# Reading the interface between a nanobody and a phage tail assembly protein

The starting design is a nanobody that rests its CDR1 and CDR2 loops against the helices of a phage tail assembly protein. Every structure and binding outcome here is computed, not measured.

Target: MTTNTEKKIPTWLTLTDEGVTITLRYPTELNHVKTDKVVMRAPTVRDVRAAGAVSGGDAEKRELQLFSSLTEIPPGDLEGLKVVDYSRVQDGYFRMVEESEL

Starting nanobody: QVQLVESGGGLVQAGGSLRLSCAASGFISELAIEAWYRQAPGKEREWVAAIAVAIGLTKYADSVKGRFTISRDNAKNTVYLQMNSLKPEDTAVYYCYVKDSGKYWGQGTQVTVSA

Numbering runs sequentially along each chain, without an antibody scheme. Binder A50, A52, L57 and K59 surround target F94, while binder I55 nestles among target R62, E63, F67 and Y93. Binder L31 covers target V45 and V48, and binder E30 forms a salt bridge with target R62.

## E30D and A32G

With E30D and A32G, would the binder hold the target more firmly?

Result: No, predicted binding is about as firm as before.

The shorter D30 loses the salt bridge to target R62, and position 32 makes no lasting contact either way. Binder I33 gains packing against target F94 and E98, which may compensate. The starting design remains the current lead.

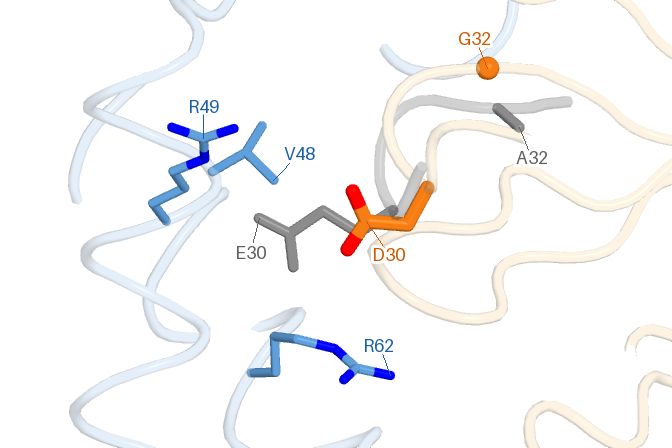
E30D and A32G, with old side chains gray, new ones orange and target V48, R49 and R62 blue. Only one of the repeated predictions is pictured each time, with dashes for its possible hydrogen bonds; the text follows the consensus of the predictions, so the two can differ.

## A50Y and K59W

Would A50Y and K59W be worth keeping?

Result: No, modelled binding declines.

Both original residues lie against target F94. Two large rings may crowd it, but this candidate cannot be placed reliably on the target, so that is an inference.

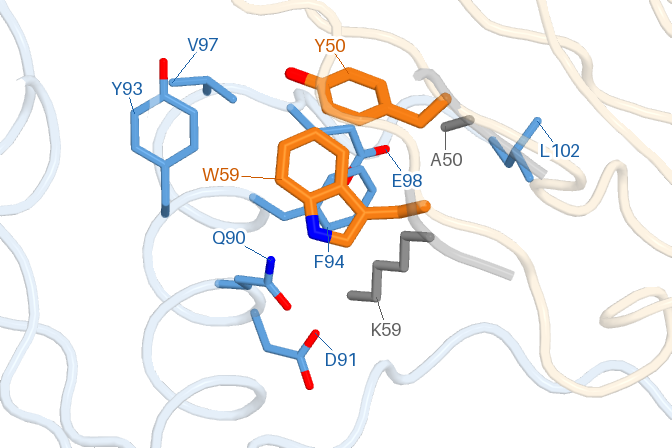
A50Y and K59W near target D91, F94, E98 and L102.

## I55T

Is it true that I55T leaves binding unaffected?

Result: No, binding is predicted to drop.

Isoleucine packs among target R62, E63, F67 and Y93. Threonine, smaller and more polar, probably fills that space poorly, though its position is uncertain.

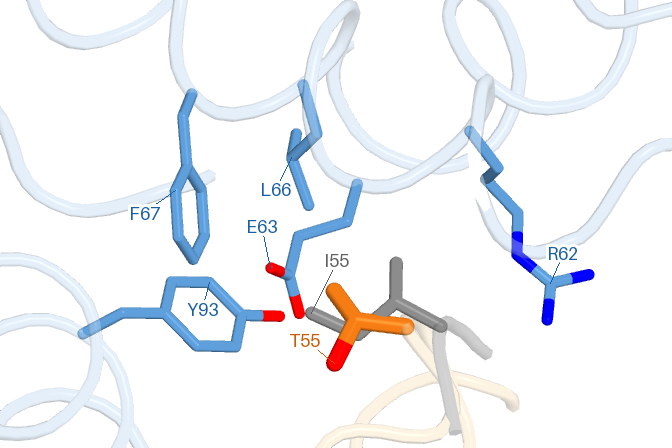
I55T among target R62, E63, L66, F67 and Y93.

## I33V and L57R

Do I33V and L57R make the binder bind better?

Result: No, computed binding is far worse.

Binder I33 touches target V97, and binder L57 touches target Q90 and F94. The candidate has no dependable bound arrangement. Trimming one nonpolar contact, adding charge to the other, or both could be responsible.

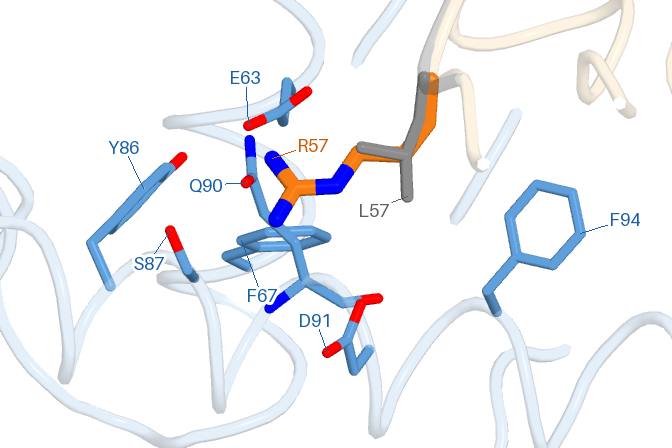
L57R, overlaid on the earlier design's pose, near target Q90, D91 and F94.

## A50L and A54W

With A50L and A54W, would the grip be firmer?

Result: No, it is predicted to be much weaker.

Binder A50 sits against target F94, and the backbone of binder A54 hydrogen-bonds to target R62. The new contacts are unclear, but either site may lack room for a larger residue.

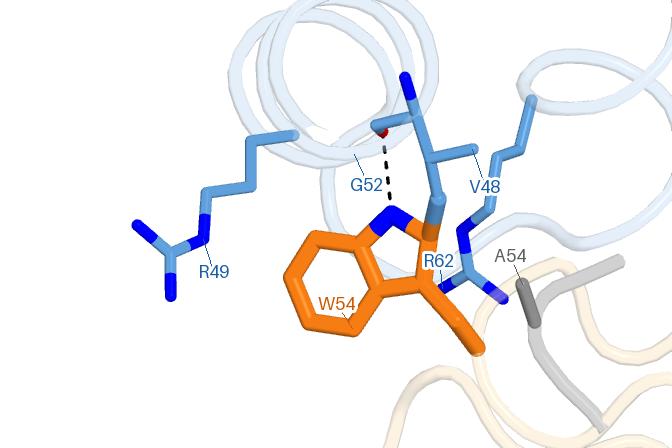
A54W beside target V48, R49, G52 and R62.

## S101D

Would S101D be worth adopting?

Result: Not especially; modelled binding barely changes.

Neither residue at this CDR3 position steadily touches the target, which probably explains the indifference. Elsewhere, binder A50 loses its packing against target F94. The current lead is still the starting design.

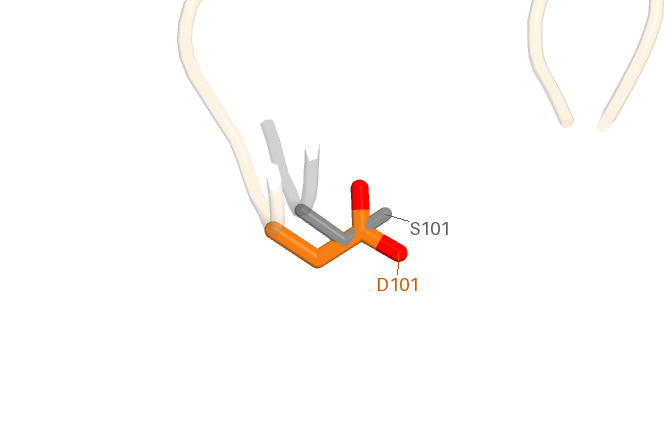
S101D, with no target residue near enough to draw.

## Y97R

Does Y97R leave binding unchanged?

Result: No, predicted binding rises.

The CDR3 tyrosine makes no lasting contact, whereas arginine forms salt bridges with target E98 and E101. Its long, positive side chain appears well suited to this acidic patch. Binder Y37 also gains a hydrogen bond to target E101, binder K99 gains one to the backbone of target E98, and binder I33 packs against that same glutamate. This candidate becomes the current lead.

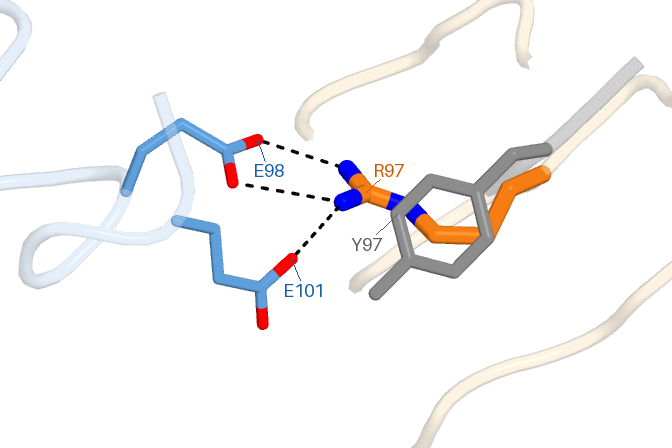
Y97R with target E98 and E101.

## L31A

Does L31A improve binding?

Result: No, the candidate is expected to bind worse.

Leucine covers target V45 and V48, while alanine only grazes target V45 and V97. Binder K99 also trades its hydrogen bond for a salt bridge with target E99. Lost nonpolar packing is the likely cost.

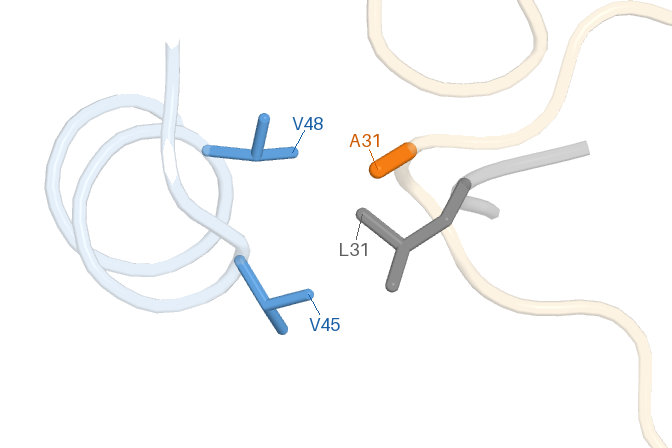
L31A opposite target V45 and V48.

## E30D and R97Y

With E30D and R97Y, would the binder hold on more tightly?

Result: No, the predicted hold loosens.

The salt bridge from binder position 30 moves from target R62 to R49. The restored tyrosine merely brushes target E98, giving up both of arginine's bridges. Since Y97R helps on its own, its reversal probably explains the decline.

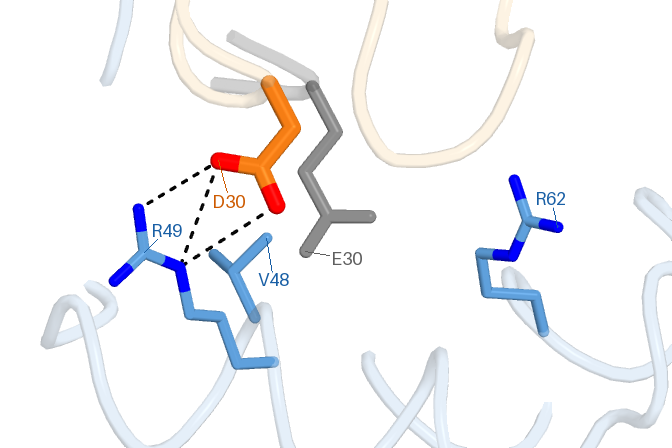
E30D near target V48, R49 and R62.

## I55W

Is I55W a substitution worth keeping?

Result: No, computed binding declines sharply.

In the current lead, isoleucine fits against target R62, E63 and Y93. Tryptophan yields no trustworthy placement. Together with threonine's result, this suggests a site that is selective about size and shape.

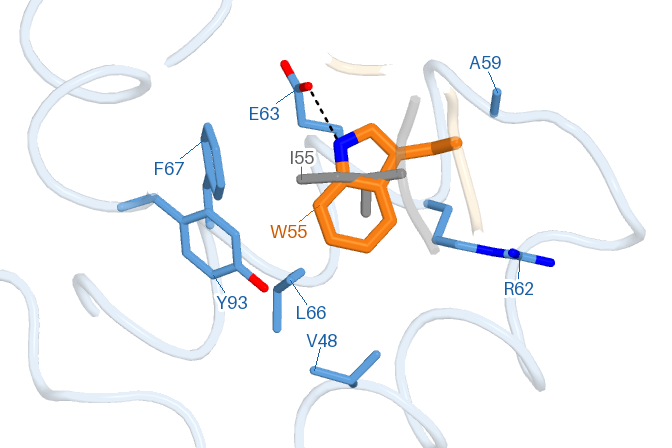
I55W among target R62, E63, F67 and Y93.

## A52N and R97G

Is binding unaffected by A52N and R97G?

Result: No, it is predicted to drop steeply.

Glycine cannot keep arginine's salt bridges to target E98 and E101. Asparagine brings a polar group where alanine lightly touches target F94. Both could hurt, but the bound geometry is uncertain and their shares cannot be separated.

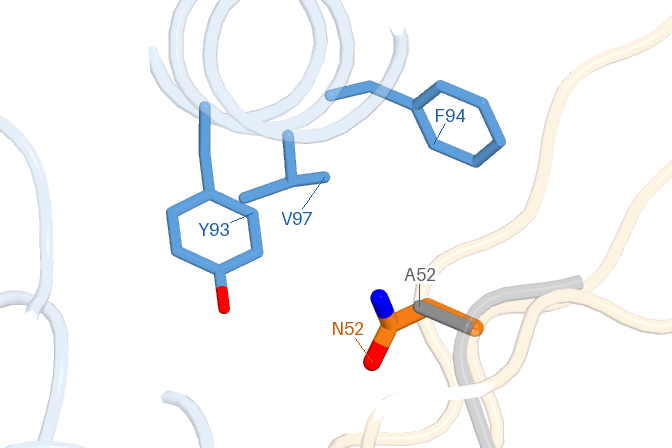
A52N beside target Y93, F94 and V97.

## A54F

Does A54F make the binder bind better?

Result: No, modelled binding is worse.

Alanine's backbone hydrogen-bonds to target R62, and phenylalanine's contacts cannot be assigned. As may happen with tryptophan here, a bulky ring could prevent that close approach.

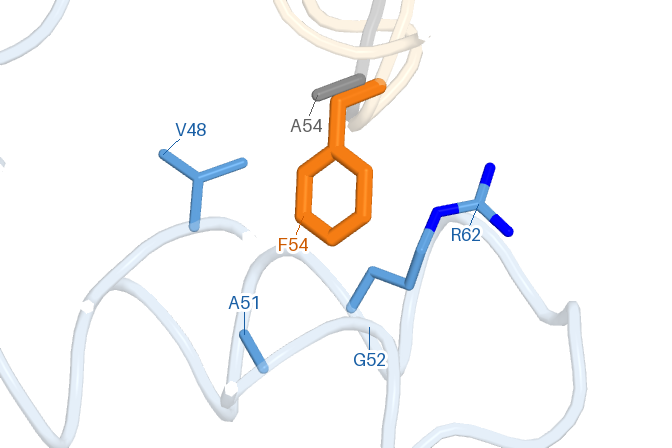
A54F near target V48, A51, G52 and R62.

## I33L and A52L

With I33L and A52L, would the target be held more firmly?

Result: Yes, the predicted hold is firmer.

Where alanine only skims target F94, binder L52 packs against target Y93, F94 and V97. Binder L33 keeps isoleucine's contact with target E98 but drops F94 and V97. Target E98 also loses its bonds to binder R97 and K99. Fuller coverage of the nonpolar patch may outweigh these losses, although neither substitution is tested alone. Both join the current lead.

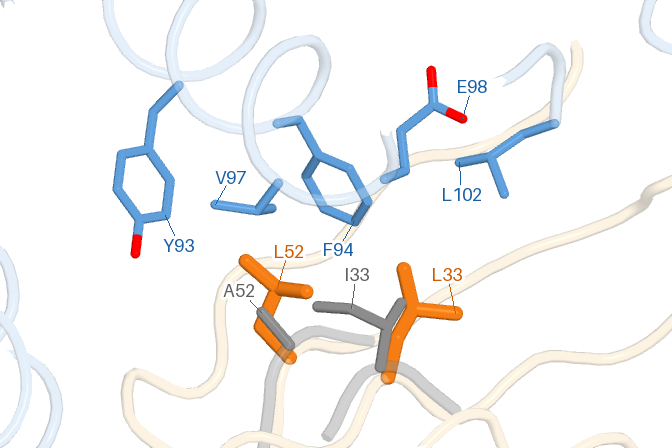
I33L and A52L with target Y93, F94, V97 and E98.

## G56L and K99R

Would G56L and K99R be worth adopting?

Result: Yes, computed binding improves.

Binder L56 turns glycine's glancing contact with target A59 into packing. Whereas lysine hardly reaches target E98, binder R99 hydrogen-bonds to the backbone of target V97 and E98 and leans on E101. Either substitution may contribute, and both enter the current lead.

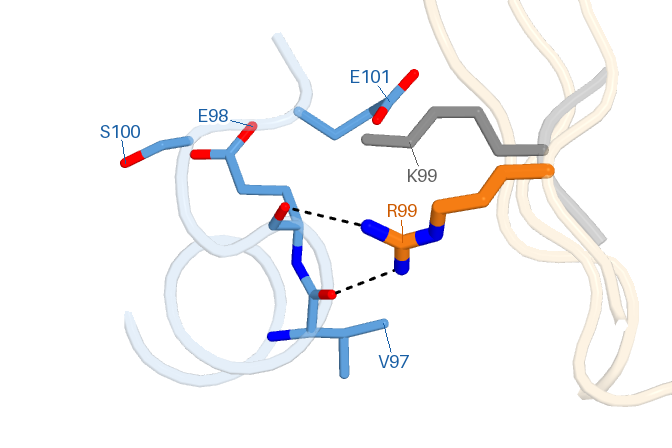
K99R alongside target V97, E98, S100 and E101.

## E30R and R99K

Would E30R and R99K leave binding as it is?

Result: No, predicted binding falls a long way.

E30R replaces the acidic partner of target R62 with a like charge, while R99K removes the arginine that bonds to the backbone of target V97 and E98. Repulsion plus lost hydrogen bonds is plausible, but there is no reliable bound structure to check.

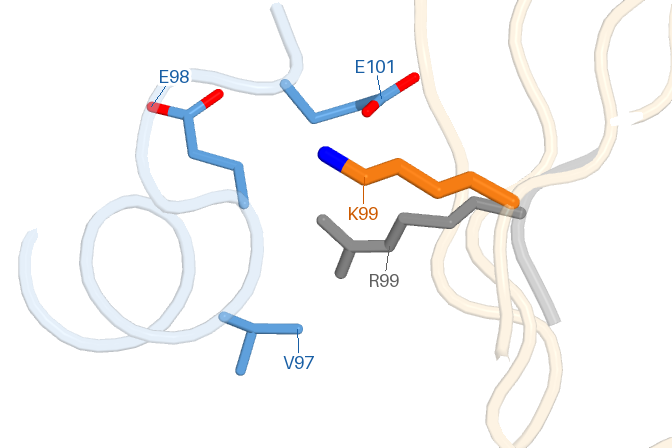
R99K, overlaid on the earlier design's pose, near target V97, E98 and E101.

## I55F and L56M

Do I55F and L56M strengthen binding?

Result: No, modelled binding is far weaker.

Binder I55 packs against target R62, E63 and Y93, and binder L56 against target A59. Where their replacements sit is unresolved. A poorly fitting ring at 55 would echo I55W, though methionine may share responsibility.

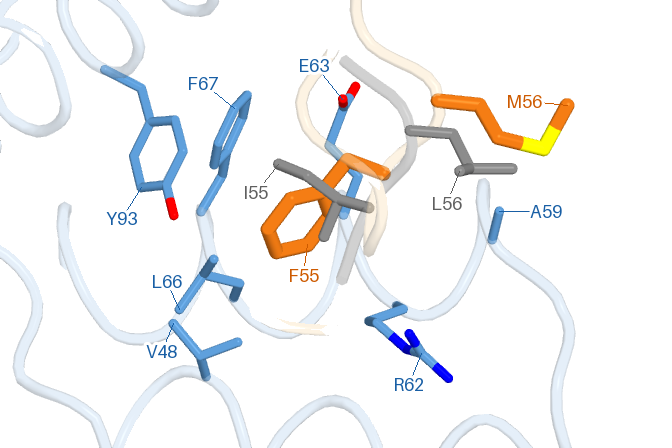
I55F and L56M near target A59, R62, E63 and Y93.

## What this target wants from a binder

The best design carries I33L, A52L, G56L, Y97R and K99R, and is predicted to bind far better than the start.

Final nanobody: QVQLVESGGGLVQAGGSLRLSCAASGFISELALEAWYRQAPGKEREWVAAILVAILLTKYADSVKGRFTISRDNAKNTVYLQMNSLKPEDTAVYYCRVRDSGKYWGQGTQVTVSA

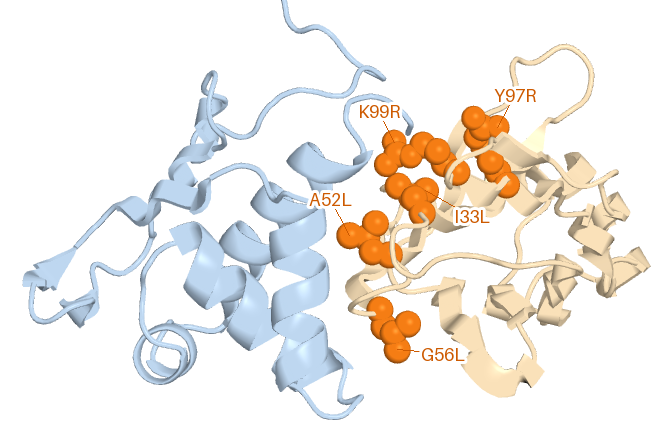
The final complex, with the target pale blue, the binder pale orange and substituted side chains as orange spheres.

The predictions favor aliphatic side chains against the target's helices: binder L31 on target V45 and V48, binder I55 on target R62, E63 and Y93, and binder L52, introduced with L33, on target Y93, F94 and V97. Binder L56 and L57 extend this surface.

Around that core, they favor complementary polar groups. Arginine at binder 97, paired with target E101 in the final design, has the clearest support. Binder R99 adds hydrogen bonds to the target backbone, and binder E30 pairs with target R62, though that bridge appears dispensable.

They disfavor shrinking binder L31, replacing I55 with threonine or an aromatic residue, and putting a ring at 54. On the evidence of paired substitutions only, they also caution against bulk at binder 50 and 59, asparagine at 52, and arginine at 30 or 57.